# A nanobody against a YafQ family toxin

How does a protein hold on to a surface where carboxylates lie among greasy side chains? Acidic groups give up their water reluctantly and need polar partners in return, while hydrophobic patches need a close fit. This site on a YafQ family toxin, from a type II toxin-antitoxin system of Gammaproteobacteria, poses both problems at once. All structures and binding outcomes here come from computation, not from measurement.

The target: MRRSCSRTSAYDVPAGRTHRFKKDVALARRRGKDLSKLRHILERLIAEEPLSDRHRDHPLIGDDVGRSECRVEPDWLLLYKLEGEDIIFERTGPHADLFR

The starting nanobody: QVQLQESGGGVVGPGGSLRLACAFSGRTALIRAMAWFRQTPGEERDFVAAITARLGKTSYGDFVEGRFTITRDNAKNTVNLQMNFLKPEDTADYYCAAIFGFGEGDEYKYWGQGTQVTVSS

The predicted pose of the binder on its target:
Amino acid sequence: MRRSCSRTSAYDVPAGRTHRFKKDVALARRRGKDLSKLRHILERLIAEEPLSDRHRDHPLIGDDVGRSECRVEPDWLLLYKLEGEDIIFERTGPHADLFR
Amino acid sequence: QVQLQESGGGVVGPGGSLRLACAFSGRTALIRAMAWFRQTPGEERDFVAAITARLGKTSYGDFVEGRFTITRDNAKNTVNLQMNFLKPEDTADYYCAAIFGFGEGDEYKYWGQGTQVTVSS
Repeated sequence: MRRSCSRTSAYDVPAGRTHRFKKDVALARRRGKDLSKLRHILERLIAEEPLSDRHRDHPLIGDDVGRSECRVEPDWLLLYKLEGEDIIFERTGPHADLFR
Repeated sequence: QVQLQESGGGVVGPGGSLRLACAFSGRTALIRAMAWFRQTPGEERDFVAAITARLGKTSYGDFVEGRFTITRDNAKNTVNLQMNFLKPEDTADYYCAAIFGFGEGDEYKYWGQGTQVTVSS
């Protein structure tokens, strides 16, 4: 059996996803973003595997303890958090959409 | 603002065992992985073992050859290294380390003070 392709949707990964994250993904698709880039990062985060330094995975310190941010592209961010053994994807999109 | 403190080092004969512990405190929700390294004077630190925070995935340096086991105790906020079948070449300072992200540039930024393991022949 050839390897299954995951091009149908980046938000169909085995992890927690907020309602807002699902809407954010749909918007990114309508804006023509390459969702395979997002899926790559989600899969590595789910598996706890390394990311290239260009993605700048780091915690959001200060008012959002326990949350992390990484870059899919320079102005395409992913916000997530860890809750026990679960990972929850919360938001994705340009900086202006996430931090207004 | 994570603090790491090693304990459990000591002197043991060849073939002996020791259990190292690393207590961590502070903003521990930010930790993505914890690790043990070792160092002899004049040499760079060698990777010993690591465990990831969420899934508990483990990895080991090649020289470990199945002799050491890294585990995590979330109730006590500790990471432990069980060291069996110790050899004189395992003599070193052992350091606990932590990272907050999986990027190459941020790997293992937080370190403890070290605990000495001496395997005397």

Numbering runs sequentially along each chain and follows no antibody scheme. Each mutant is compared with the working design, the best one so far, which is initially the starting nanobody.

## CDR1 and CDR2

Q: What does R32->I do in the binder's CDR1?

A: It is computed to be strongly unfavorable. Binder R32 hydrogen-bonds to target S68 and rests against target L82, both on strands. The mutant has no reliable placement on the toxin. Isoleucine is greasy enough for a leucine neighbor, but it probably lacks the reach and polar tip that serve the serine.

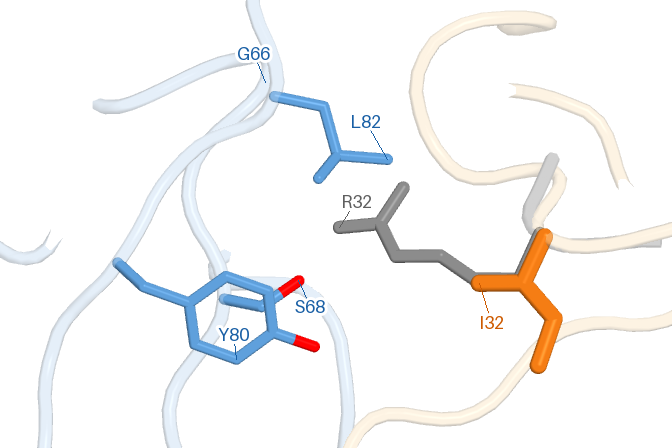
R32->I overlaid on the earlier pose near target S68 and L82, with the old side chain gray, the new one orange and target residues blue. Dashes in these pictures mark polar contacts in a single prediction; the text counts only contacts that most of the models share.

Q: How does R27->W/R54->L, spanning CDR1 and CDR2, fare?

A: The pair is computed to be unfavorable. Binder R27 only grazes target I61 and G62. Binder R54 does much more: its side chain hydrogen-bonds to the backbone of target L45, I46 and E85, its own backbone bonds to E48, and it lies against E48, E85 and I87. The mutant's pose is uncertain. Leucine cannot make those side-chain bonds, which makes it the likelier culprit, but the two replacements are not separated.

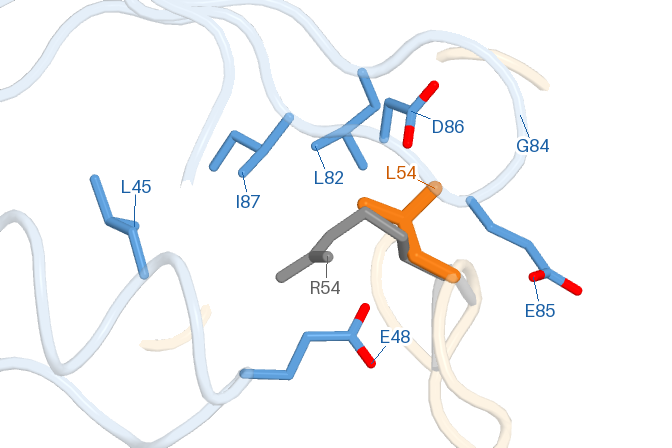
R54->L overlaid on the earlier pose among target L45, E48, E85 and I87.

Q: What follows from K57->M in CDR2?

A: The change is computed to be very unfavorable. Binder K57 forms a salt bridge with target E49 and a hydrogen bond to the backbone of target A47. With methionine, no dependable complex emerges. The two side chains are similar in length, so the missing charged amine is the natural explanation.

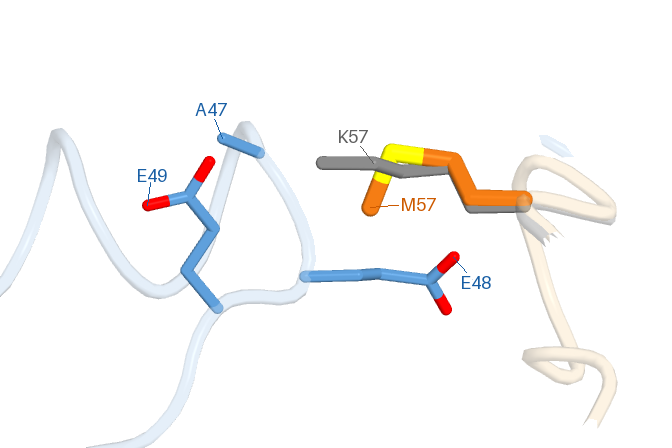
K57->M overlaid on the earlier pose beside target A47, E48 and E49.

Q: And R54->Q, on its own?

A: This is computed to be unfavorable by a wide margin, and the binding geometry is left unresolved. Glutamine can donate hydrogen bonds, but it is shorter than arginine and neutral. It probably cannot span the backbone carbonyls of target L45, I46 and E85, so polarity alone seems insufficient.

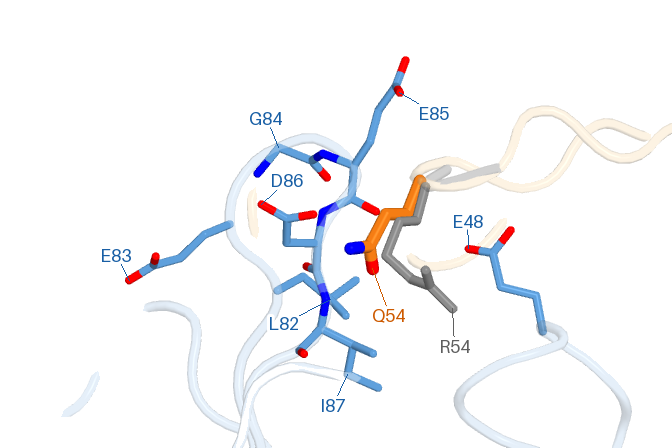
R54->Q overlaid on the earlier pose near target E48, E85 and I87.

Q: What is the effect of L55->Y, one step along CDR2?

A: Tyrosine is computed to be unfavorable here. Binder L55 sits against target A47 and E48, and its backbone hydrogen-bonds to E48. The mutant cannot be placed with confidence. Tyrosine has the same backbone to offer, so the trouble may lie in fitting a long, rigid ring where leucine sits.

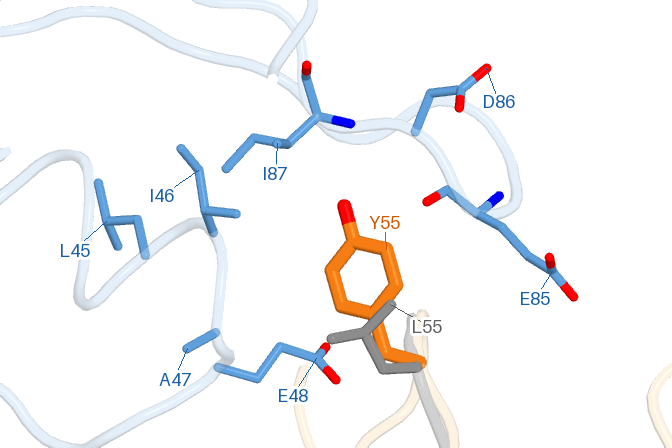
L55->Y overlaid on the earlier pose next to target A47 and E48.

## Around target P59

Q: How does L30->I/F100->L, in CDR1 and CDR3, compare?

A: Together they are computed to be unfavorable. Binder L30 brushes target P59 and G66, while binder F100 lies against P59. No trustworthy pose results. Aromatic rings often stack well on proline, and leucine gives up that flat face, though the altered branching at position 30 could also matter.

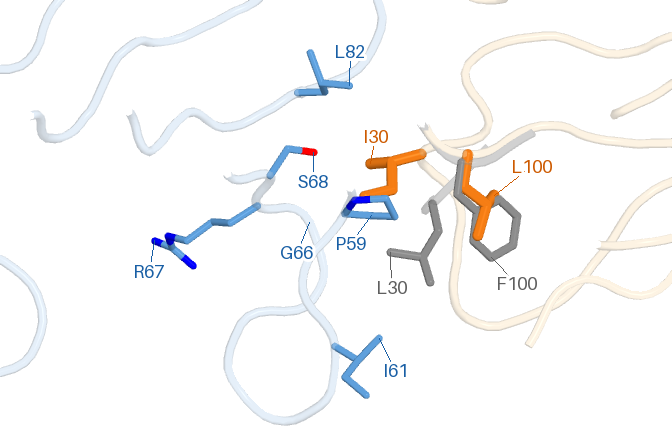
L30->I/F100->L with target P59, G66 and their neighbors.

Q: What happens with A53->D/F100->L, in CDR2 and CDR3?

A: This combination is computed to be heavily unfavorable. Binder A53 makes only glancing contact with target E48, and the mutant has no well-defined pose. Aspartate adds bulk and negative charge beside that glutamate, while the ring on target P59 is again removed. Either may contribute, since F100->L is never tested alone.

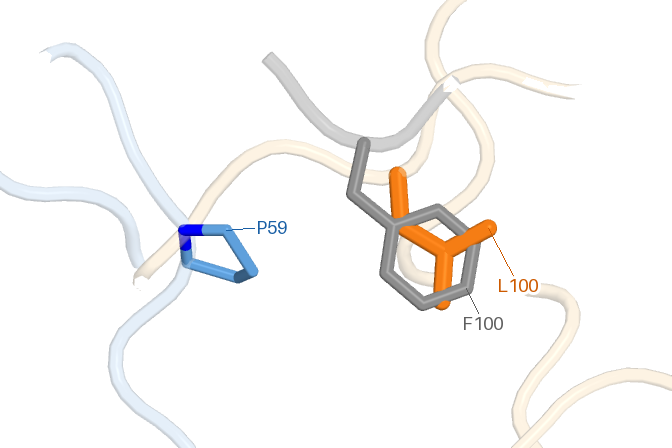
F100->L overlaid on the earlier pose at target P59.

## Around target E48 and L82

Q: What does R54->F bring to CDR2?

A: It is computed to be sharply unfavorable, with no credible arrangement of the two proteins. A phenyl ring might cover target I87, but it offers nothing to the backbone carbonyls that arginine engages. Taken with leucine and glutamine, this suggests that the position needs length and a positively charged hydrogen-bond donor together.

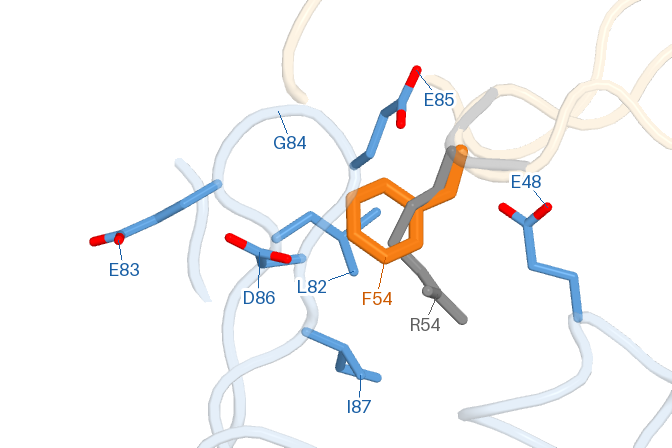
R54->F overlaid on the earlier pose near target E48, E85 and I87.

Q: How does T52->R, also in CDR2, turn out?

A: The replacement is computed to be highly unfavorable. Binder T52 nestles against target E48 and hydrogen-bonds to it, whereas the mutant's position on the toxin is uncertain. Arginine complements glutamate in charge, but it is probably too long for a partner that a threonine already reaches.

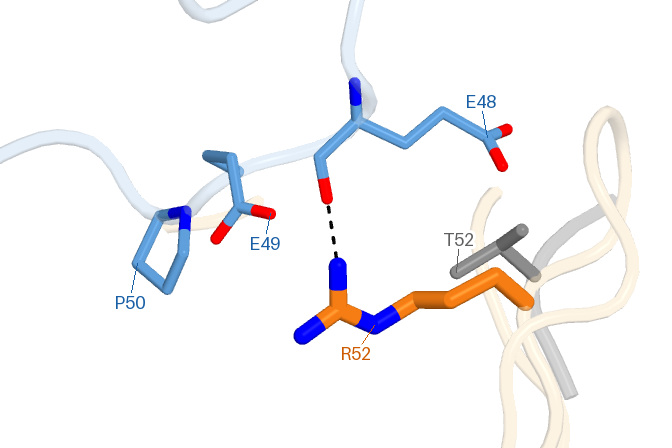
T52->R beside target E48, E49 and P50.

Q: What about R32->Y in CDR1?

A: Tyrosine is computed to be strongly unfavorable, and the model settles on no convincing complex. In principle its hydroxyl could bond to target S68 and its ring could cover L82. A rigid ring, however, may be unable to follow the path of arginine's flexible chain.

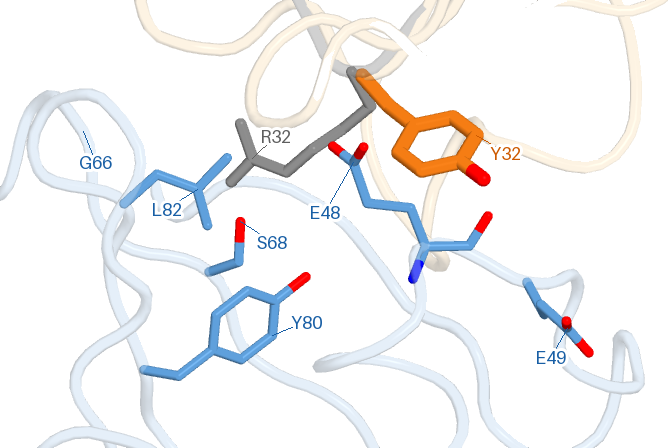
R32->Y overlaid on the earlier pose near target S68, Y80 and L82.

## CDR3 and the neighboring loops

Q: What comes of F102->Y/G105->R in CDR3?

A: The pair is computed to be strongly favorable and becomes the working design. Binder F102 lies against target E48 and bonds through its backbone to target D57. Y102 keeps both contacts, extends its packing to target L45, L51, D57 and Y80, and adds a backbone-to-backbone hydrogen bond with L51.

Binder R105 retains glycine's backbone bond to target D53 and adds packing and a salt bridge to that helix residue. Elsewhere, binder E104 gains packing and a backbone bond with target L51, and binder L30 settles against target G66. Fuller packing and charge pairing are both plausible causes, and the credit cannot be divided.

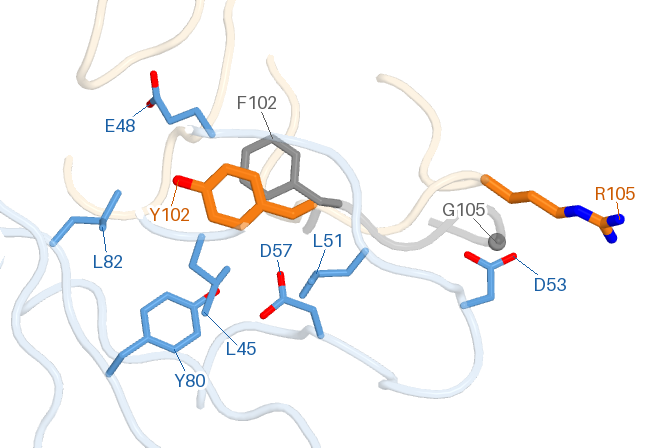
F102->Y/G105->R among target L45, E48, L51, D53, D57 and Y80.

Q: On this new working design, what does R32->W do in CDR1?

A: Tryptophan is computed to be very unfavorable. Binder R32 still bonds to target S68 and touches L82 in the working design, but the mutant gives no reliable pose. Neither a branched side chain nor either ring substitutes, which points to a need for arginine's slender reach and charged tip.

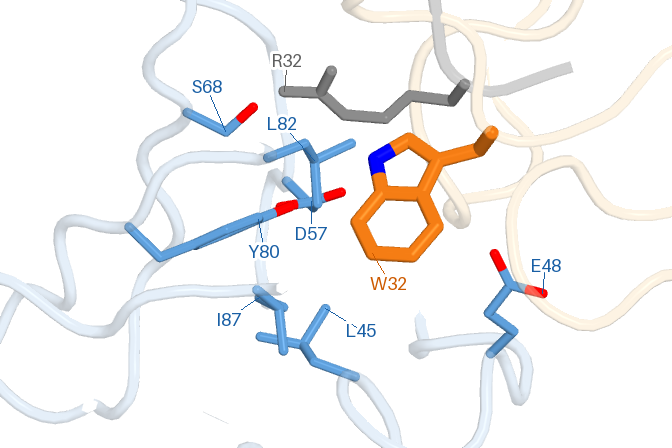
R32->W near target S68, Y80 and L82.

Q: What is the result of G103->N in CDR3?

A: It is computed to be favorable and is carried forward. Binder G103 scarcely meets target L51 and D53. Asparagine packs against target R56 and D57 and hydrogen-bonds to the backbone of D57. Meanwhile, binder Y102 gains a hydrogen bond to target E48 and loses its packing on D57. The small amide appears to use a polar partner that glycine leaves free.

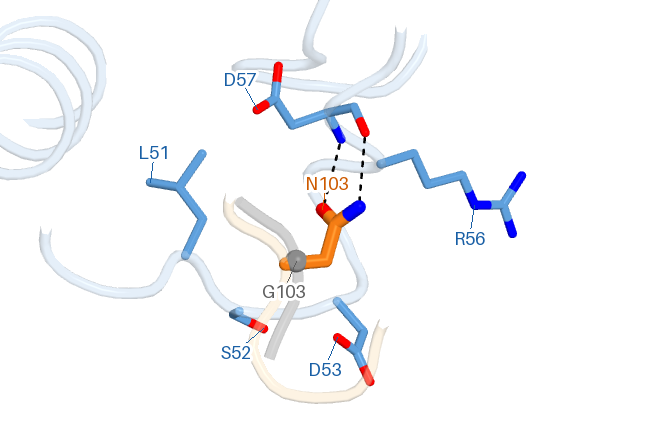
G103->N near target L51, D53, R56 and D57.

Q: And G101->A, in the same loop?

A: Alanine is computed to be favorable, so it joins the working design. Binder G101 is only just in contact with target D57, whereas A101 packs against it. Binder Y102 regains its packing on D57, and binder Y108 comes to rest on target H58 and P59. In exchange, Y102 loses its bond to target E48, and binder N103 no longer packs on R56 and D57. The methyl group may fill a small gap and steady the loop.

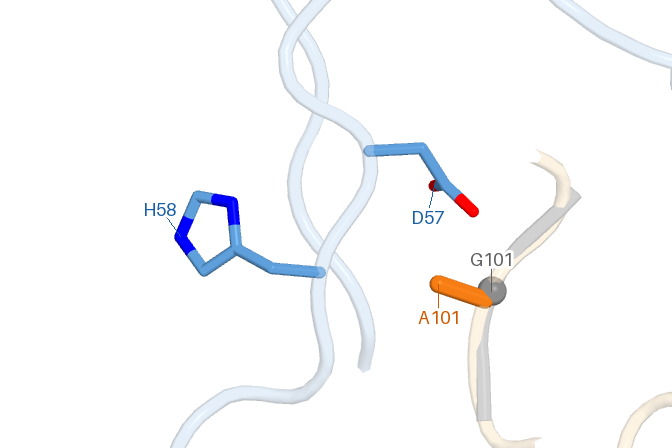
G101->A beside target D57 and H58.

Q: How does Y102->N in CDR3 fare?

A: This mutant is computed to be severely unfavorable. Binder Y102 contacts target L45, E48, L51, D57 and Y80, with backbone bonds to L51 and D57. With asparagine, the docking becomes uncertain. Phenylalanine and tyrosine both support a defined pose, so the aromatic ring is probably what this position needs.

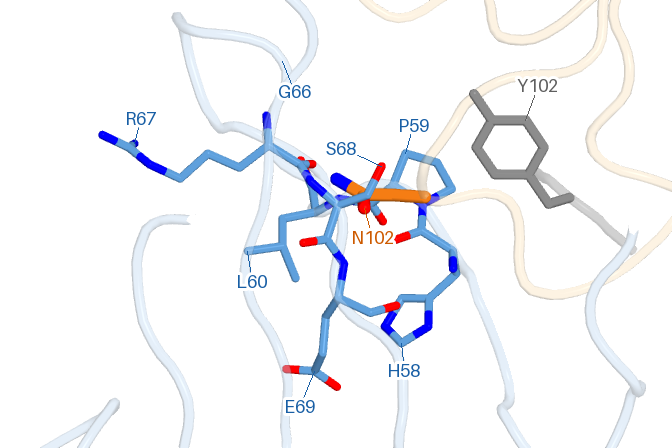
Y102->N overlaid on the earlier pose, with target H58, P59, R67 and S68.

Q: What does A53->N do in CDR2?

A: The replacement is computed to be unfavorable. Binder A53 now hydrogen-bonds through its backbone to target E48, and asparagine keeps that bond without adding any. Farther away, binder F100 loses contact with target P59. The local contacts do not explain the outcome, although both this mutant and the one carrying aspartate fit a preference for a small residue.

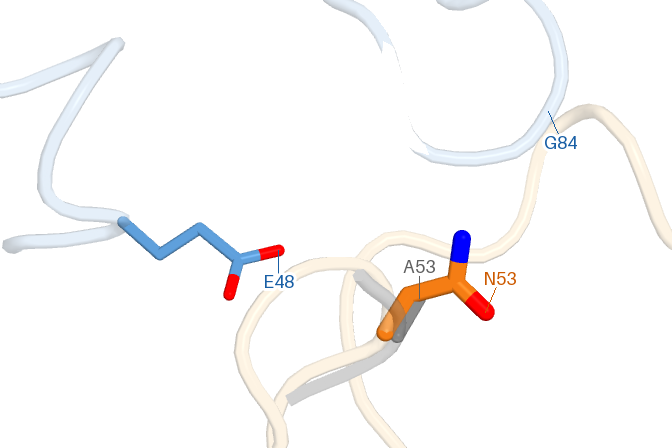
A53->N near target E48 and G84, with the earlier binder overlaid on the new pose.

## What the target asks of a binder

The best design carries G101->A/F102->Y/G103->N/G105->R. It has a confidently modelled interface and is predicted to be far better than the start.

Its sequence: QVQLQESGGGVVGPGGSLRLACAFSGRTALIRAMAWFRQTPGEERDFVAAITARLGKTSYGDFVEGRFTITRDNAKNTVNLQMNFLKPEDTADYYCAAIFAYNERDEYKYWGQGTQVTVSS

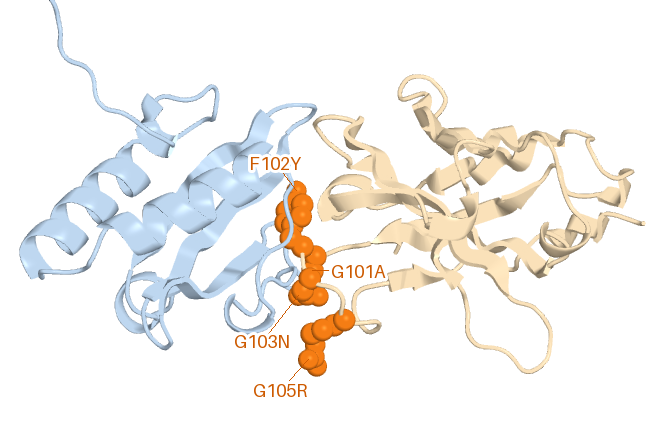
The whole final complex, with the target pale blue, the binder pale orange and the side chains that differ from the start as orange spheres.

The predictions favor keeping long, positive side chains where they have specific partners: binder R32 at target S68 and L82, R54 at the backbone of target L45, I46 and E85, and K57 at target E49. Around target E48, they favor compact binder residues, namely T52, A53 and L55.

In CDR3, they favor an aromatic residue at binder position 102, with tyrosine reaching target L45, L51 and Y80. Flanking it, A101 packs against target D57 and N103 bonds to that residue's backbone. Binder F100 on target P59 seems worth keeping, though it is only replaced in pairs. The case for binder R105 is less certain, because it arrives together with Y102 and its salt bridge to target D53 is not among the final model's contacts.

The computed results argue against neutral replacements at binder positions 32, 54 and 57, against larger side chains at 52, 53 and 55, and against losing the ring at 102. Even on this acidic surface, positive charge appears useful only where the side chain fits.